A nanobody against a HutD family protein

The binder covers a patch of a HutD family protein from Collimonas where several loops lie beside the face of a few strands, presenting aromatic, polar and charged side chains. The binder is a nanobody, numbered sequentially along its chain and not by an antibody scheme. All structures and outcomes here come from a prediction model, and real binding may differ.

Target sequence: MRRLKFEELQATPWKNGGGVTRELHGYPAGASFDAFLWRVSIADVSQSGAFSSFPGVDRVITLLEGEGMQLSSAGGQPVLLLPLQPHRFRGEEQVSAQLEGGACRDFNLMLRRGAATGEVNVWHADRDLPHGCSLLFCAQGRWDVLTENGEQTTLEPRQTLVCDDQAGGLALRSLQGGSIVISVSINLL

Starting binder: QVQLVESGGGLVQPGGSLRLSCVDSRSIISLYLTNWYRQAPGKERELVAALTSNGYTIYADSVKGRFTISRDNAKNTVYLQMRDLKPEDTAVYYCNLVLGERISDDPWGQGTQVTVSS

Predicted complex (target, then binder):
Amino acid sequence: MRRLKFEELQATPWKNGGGVTRELHGYPAGASFDAFLWRVSIADVSQSGAFSSFPGVDRVITLLEGEGMQLSSAGGQPVLLLPLQPHRFRGEEQVSAQLEGGACRDFNLMLRRGAATGEVNVWHADRDLPHGCSLLFCAQGRWDVLTENGEQTTLEPRQTLVCDDQAGGLALRSLQGGSIVISVSINLL
Amino acid sequence: QVQLVESGGGLVQPGGSLRLSCVDSRSIISLYLTNWYRQAPGKERELVAALTSNGYTIYADSVKGRFTISRDNAKNTVYLQMRDLKPEDTAVYYCNLVLGERISDDPWGQGTQVTVSS
């Protein structure tokens, strides 16, 4: 398992000044932005705007912070993203985000269709993951993460554990009220 | 600023062929994901084909087997070869480069008209 601290991630500003993206993980290691099989990032969004069209990729967006983000496709019905509710859309869709009250922060999973499948789950209480997961992100509070071989580590706020090379189950144990952890589970095809 | 120029559109009979070209002003097209879109009058833009920097291709179901996307790195050009054209392929065709996760970073061309009339 590899630990990442939010403040140590490279922040990449958008050209229009409307936000910043931090990559948490891309698989395989060293894959170019358009060649990954799966990729996880966090974006700070200060302006409304559209997502790039990314054919052959499934996307899952989860709002971490902010009052809300309305997603619309041209001609489609809008979807209101509320905090901590993962929303899946196809990369071919032309999707725009409108901020409901101000700046937002979102958690993004991208999956190469036909090469990887995956899920984003938000946990508010103790959870056993019998098949483990590929990545954990501490959205709020503090968590103990226990492996089947007896290893234990504490996941602090905004820390990430990359565990895509870890075999076996994990146990997630909340260390304080209001703790929230996000798991990403990937299945390579 | 990256500018994209599409060319190669025109009027063609059903069953005919056209080859569209997308060229960029900064010679970076071979380094990025290139999408081809089309937009018919009164309709939304729809993805037609895409080509990644490492050569992976994606096609819309409506054009599979008839359209081929390709790249000539020496000319910094992405092509859309269209065969067996049908009246429903009539649209303005646009290319786009994906430079980031947000479309504000991504350049678009002005489009080239393809008209298939019986």

At the outset, the binder's CDR3 runs along target Ala50 to Ser52, while CDR1, CDR2 and the framework surround target Ser53 to Pro55. Each mutant is built on the running best, initially this design, and compared with it.

Upon p.Asn35Trp + p.Arg102Ile, the complex is predicted to form less readily. In CDR1, Asn35 hydrogen-bonds to the backbone of target Ser53; in CDR3, Arg102 lies against target Trp14 and Phe51 and pairs with target Asp106. Neither replacement can reproduce those polar side-chain bonds, but the mutant's placement is too uncertain to show which matters.

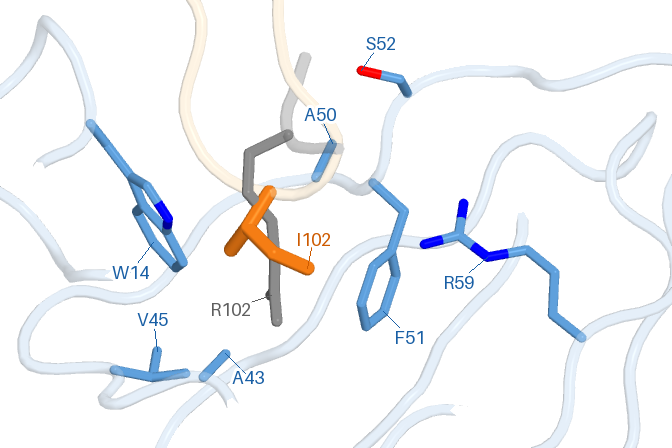
The p.Arg102Ile edit, laid onto the earlier design's pose near target Trp14 and Phe51, with the old side chain gray, the new one orange and target residues blue. Dashes in these pictures mark polar contacts in a single prediction; some don't hold up in repeat predictions, and the text doesn't count them.

Were the binder to take on p.Thr52Leu + p.Arg102Pro, the expected result would be a loss of binding. Thr52, in CDR2, only grazes target Asp34 and Arg112. Proline removes the backbone NH at 102 and may distort CDR3, though no reliable arrangement emerges to confirm this.

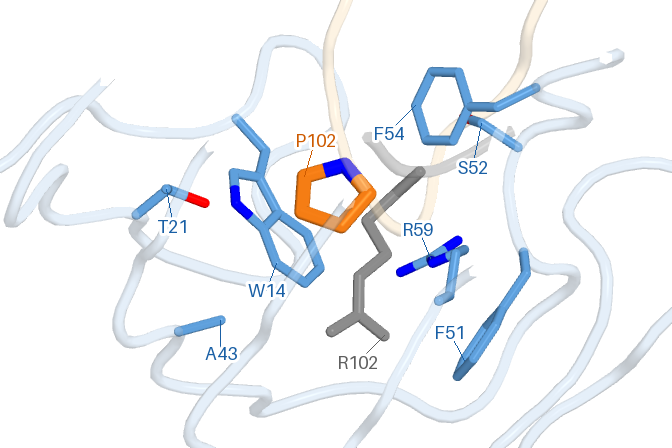
The p.Arg102Pro edit near target Trp14, Phe51 and Ser52.

After p.Arg102Gly, the binder is predicted to bind much more tightly. Arginine's aromatic contacts and salt bridge disappear, but glycine adds a backbone-to-backbone hydrogen bond with target Ser52. Binder Ile103 reaches target Trp14, and binder Glu101 meets target Thr21 while losing its bond to Ser41. Glycine's flexibility plausibly lets this version of the loop resettle. The mutant becomes the running best.

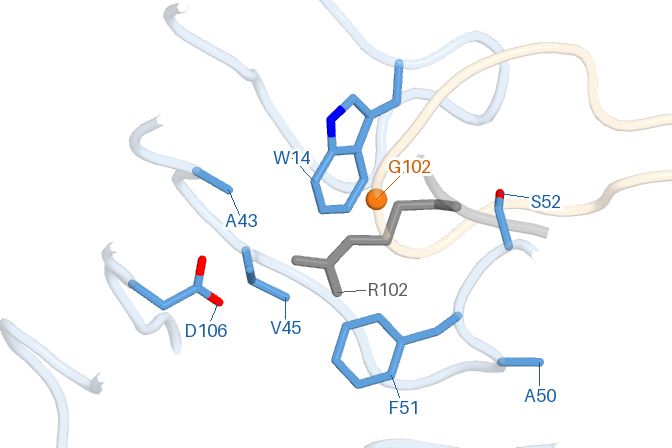
The p.Arg102Gly edit near target Trp14, Ser52 and Asp106.

The p.Glu101Lys mutation severely compromises predicted affinity. Glu101, in CDR3, forms a salt bridge with target Arg39. Lysine would set one positive charge against another, a likely cause, although the model cannot settle on a placement.

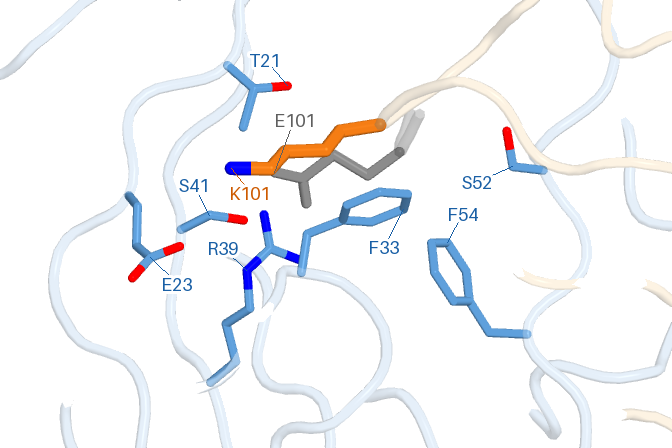
The p.Glu101Lys edit near target Thr21 and Arg39.

For binding to the target, p.Thr52Tyr + p.Glu101Asp is predicted to be highly beneficial. Where threonine hardly reaches, Tyr52 rests against target Asp34 and Phe54 and hydrogen-bonds to the backbone of Pro55. Binder Asp101 keeps the bridge to target Arg39 and adds a hydrogen bond to Thr21. Either edit could contribute, and both pass into the running best.

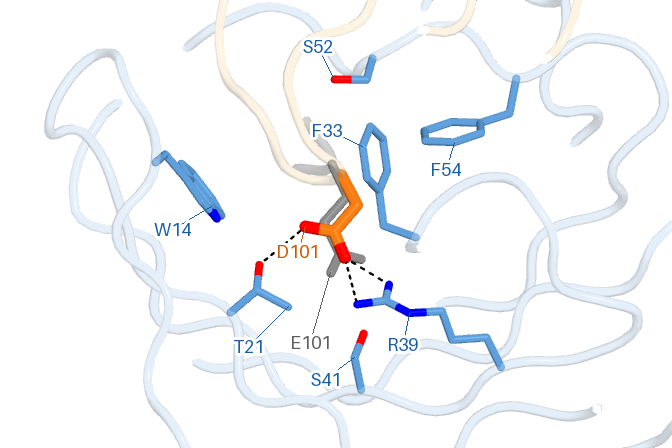
The p.Glu101Asp edit near target Thr21, Arg39 and Phe54.

Upon p.Gly102Asn + p.Ile103Pro, the modelled complex forms less readily. Asn102 touches target Phe51 and Arg59 but lacks glycine's backbone bonds to Ser52. Ile103 fills a largely hydrophobic pocket lined by target Trp14, Val45, Phe51 and Met69, of which proline here touches only Trp14. The two losses cannot be weighed separately.

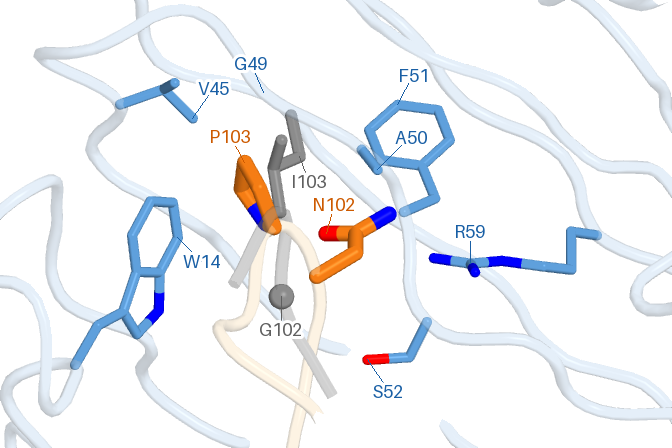
The p.Gly102Asn + p.Ile103Pro edits near target Trp14, Phe51 and Arg59.

Were the binder to take on p.Tyr52Phe + p.Gly100Val, the model would anticipate a large loss of binding. Phenylalanine lacks the hydroxyl that reaches target Pro55, and valine may restrict the CDR3 backbone where Gly100 bonds to target Ser52. With no trustworthy structure for the mutant, both explanations remain conjecture.

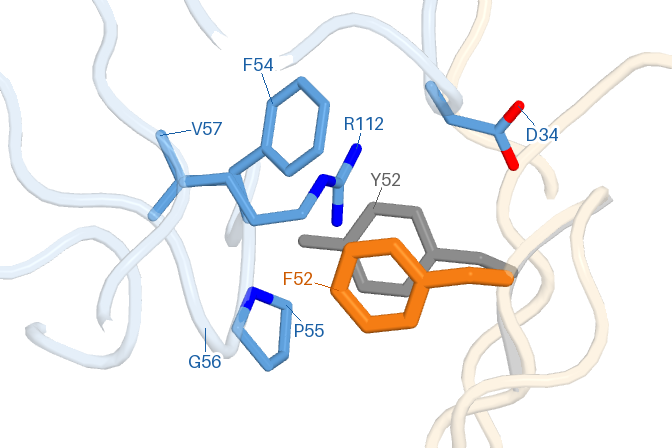
The p.Tyr52Phe edit near target Asp34, Phe54 and Pro55.

After p.Asp105Leu, the binder is expected to bind far more loosely. Asp105, in CDR3, merely brushes target Asn16, and leucine makes fuller contact with it. The contacts do not explain the loss; a hydrophobic group may simply be ill suited to this polar spot.

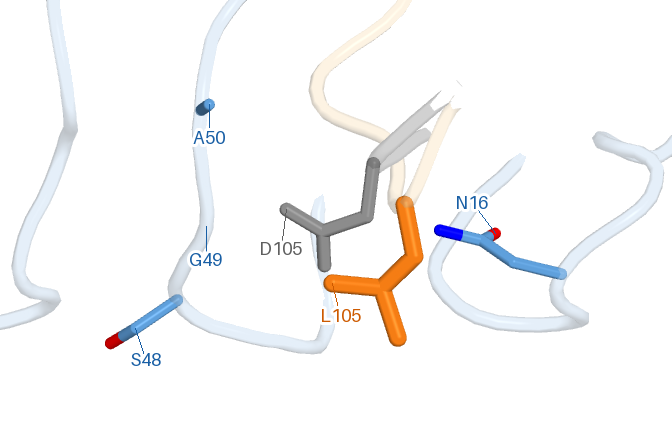
The p.Asp105Leu edit near target Asn16 and Gly49.

The p.Gly100Arg mutation compromises computed affinity. Arginine keeps the backbone bond to target Ser52, leans on Trp14 and bonds to the backbone of Pro13, while framework Trp108 of the binder leaves target Gln94. The added contacts evidently do not pay, perhaps because the loop needs glycine's compactness here.

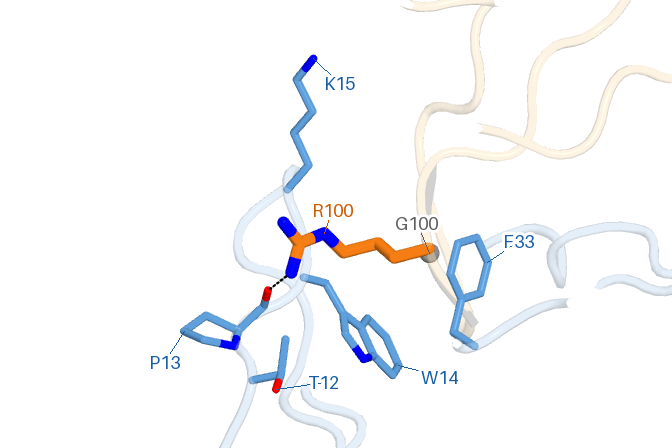
The p.Gly100Arg edit near target Pro13 and Trp14.

For binding to the target, p.Tyr56Glu is predicted to be inconsequential. Tyr56, in CDR2, lies against target Arg112; glutamate keeps that contact and adds a salt bridge. The cost of stripping water from the charges may offset their attraction. Tyrosine stays.

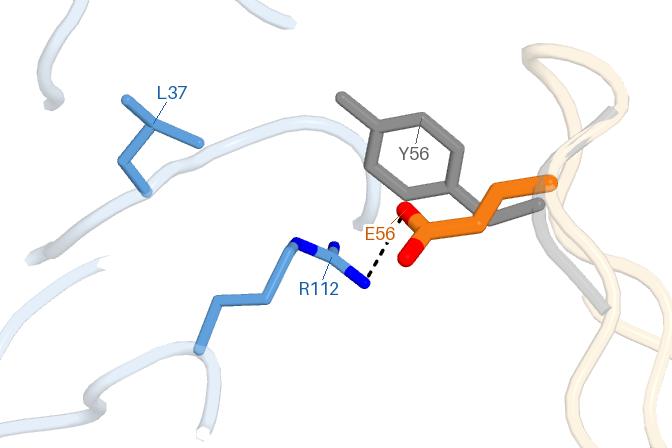
The p.Tyr56Glu edit beside target Arg112.

Upon p.Asp101Ile + p.Ile103Arg, the complex is computed to form far less readily. Ile101 touches target Phe33 and Arg39 but offers neither the salt bridge nor the bond to Thr21. Arg103 only skims the pocket that isoleucine fills. Both positions appear mismatched, with a hydrocarbon facing a charge and a charge facing hydrocarbon.

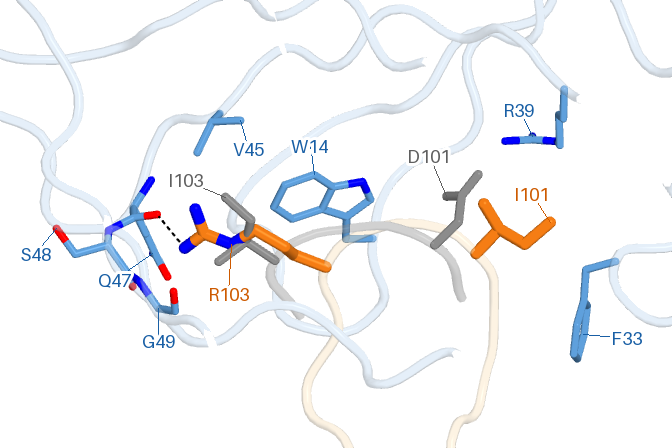
The p.Asp101Ile + p.Ile103Arg edits near target Phe33, Arg39 and Val45.

Were the binder to take on p.Ile58Val + p.Gly102Arg, essentially no change in binding would be expected. In CDR2, Val58 keeps target Pro55 but loses Gly56. Arg102 regains target Trp14 and Phe51 and bonds to the backbone of Gly49, while binder Ile103 loses target Trp14 and Val45. Gains and losses seem to balance, so glycine is not indispensable in this setting. Neither edit is kept.

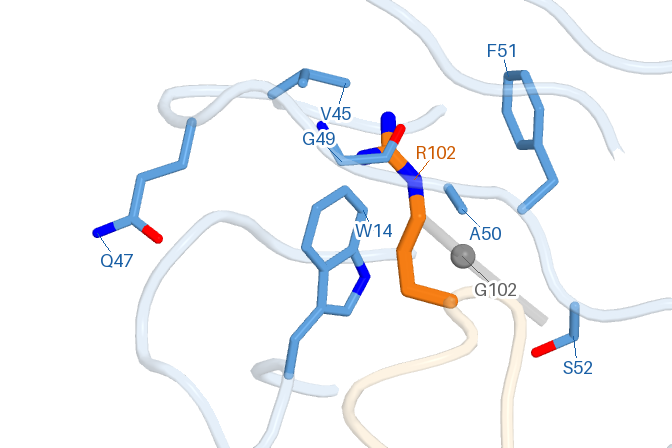
The p.Gly102Arg edit near target Trp14, Gly49 and Phe51.

After p.Ile58Met + p.Leu99Asp, the binder is predicted to bind much more loosely. Ile58 covers target Pro55 and Gly56, and Leu99, in CDR3, lies along target Lys15. Aspartate might seem a natural partner for lysine, but it gives up nonpolar surface. The mutant cannot be placed with confidence, leaving the cause open.

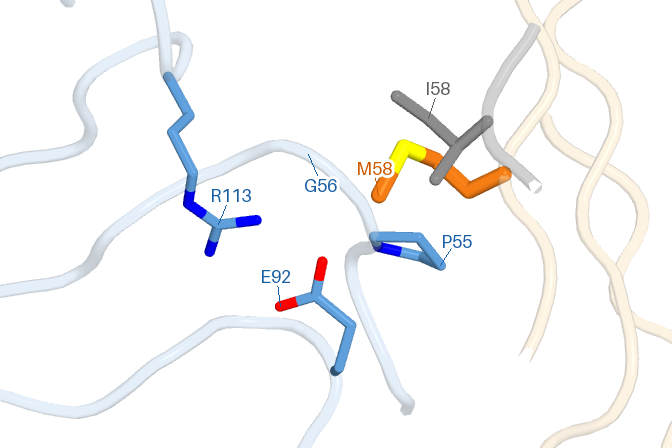
The p.Ile58Met edit near target Pro55 and Gly56.

The p.Asn35Thr + p.Ile103Arg mutation sharply compromises modelled affinity. Thr35 still touches target Pro55 but loses the backbone bond to target Ser53. Arg103 meets target Trp14 and Phe51 without reaching Val45 or Met69. A second large loss with arginine here suggests that the pocket disfavors charge, though each time another edit accompanies it.

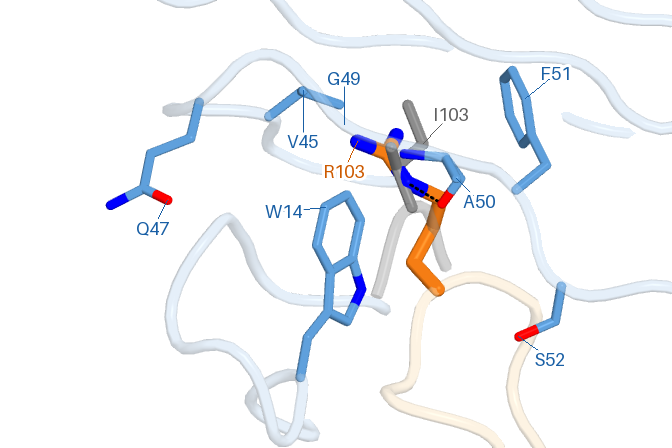
The p.Ile103Arg edit near target Trp14, Val45 and Phe51.

For binding to the target, p.Tyr52Phe alone is predicted to be very harmful. The ring still rests against target Asp34 and Phe54, but the hydrogen bond to the Pro55 backbone is gone, and binder Tyr56 and Asp101 lose some contacts. Since only a hydroxyl is removed, that group probably anchors CDR2. Its absence could also account for the earlier loss alongside p.Gly100Val.

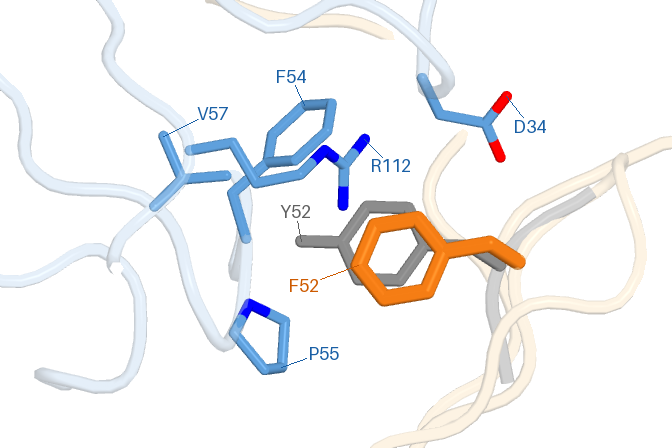
The p.Tyr52Phe edit near target Phe54, Pro55 and Arg112.

Upon p.Asp106Thr, the complex is expected to form less readily. The binder's Asp106, late in CDR3, hydrogen-bonds to target Ser52, whereas threonine makes no lasting contact. Binder Ser104 also loses its bond to that serine, suggesting that the carboxylate supports a small polar network.

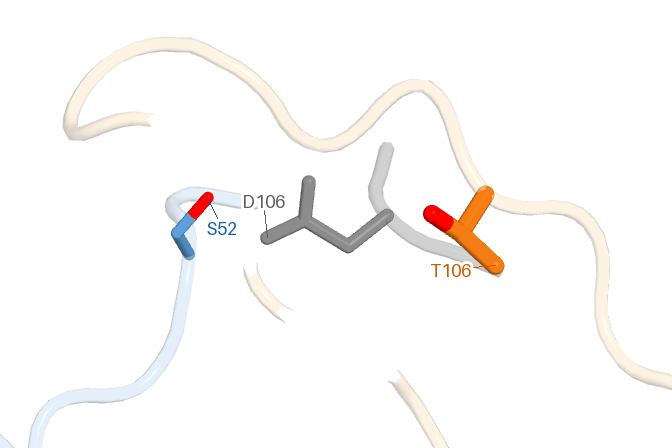
The p.Asp106Thr edit beside target Ser52.

Were the binder to take on p.Asp101Glu + p.Ile103Pro, the predicted result would be an improvement in binding. The longer Glu101 keeps target Arg39 and Thr21, adds a hydrogen bond to Ser41 and lies against Trp14, Phe33 and Met110. Pro103 now occupies the pocket, touching target Val45, Phe51, Met69 and Ala97. Binder Gly102 releases target Ser52, while binder Leu99 gains a backbone bond with target Lys15. Proline fares differently here than beside Asn102, so its value probably depends on its neighbors. Both edits are kept.

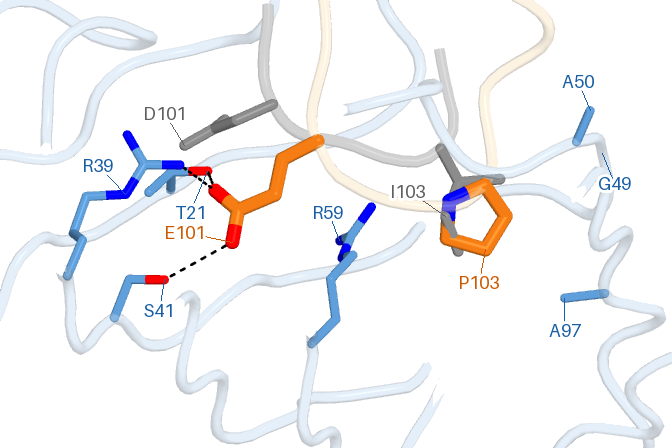
The p.Asp101Glu + p.Ile103Pro edits near target Thr21, Arg39, Ser41 and Ala97.

This mutant is the best design overall, with a confidently modelled interface and much stronger predicted binding than the start. It carries p.Thr52Tyr + p.Arg102Gly + p.Ile103Pro, with position 101 back at glutamate.

Final binder: QVQLVESGGGLVQPGGSLRLSCVDSRSIISLYLTNWYRQAPGKERELVAALYSNGYTIYADSVKGRFTISRDNAKNTVYLQMRDLKPEDTAVYYCNLVLGEGPSDDPWGQGTQVTVSS

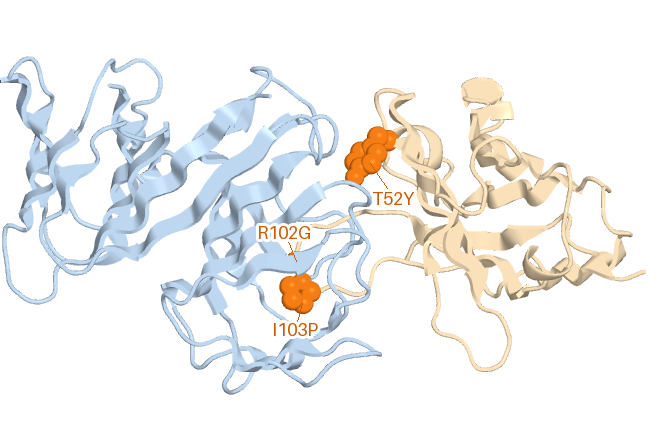
The final complex, with the target pale blue, the binder pale orange and side chains that differ from the start as orange spheres.

The predictions favor a binder with an acidic side chain at 101, facing target Arg39 and Thr21, and a compact nonpolar one at 103, isoleucine or suitably flanked proline, in the pocket around target Val45, Phe51 and Met69. They favor tyrosine at binder position 52, its ring against target Phe54 and its hydroxyl bonded to the Pro55 backbone. In CDR3 they prefer glycine at 100, aspartate at 105 and 106 and, depending on context, glycine at 102. Binder Asn35 is worth retaining for its backbone bond to the target, though it is never changed alone, while position 56 accepts tyrosine or glutamate.

The predictions argue against positive charge at binder position 101 and probably 103, against removing the Tyr52 hydroxyl, and against arginine at 100, leucine at 105 or threonine at 106. On this surface, an extra contact or salt bridge does not by itself improve predicted binding.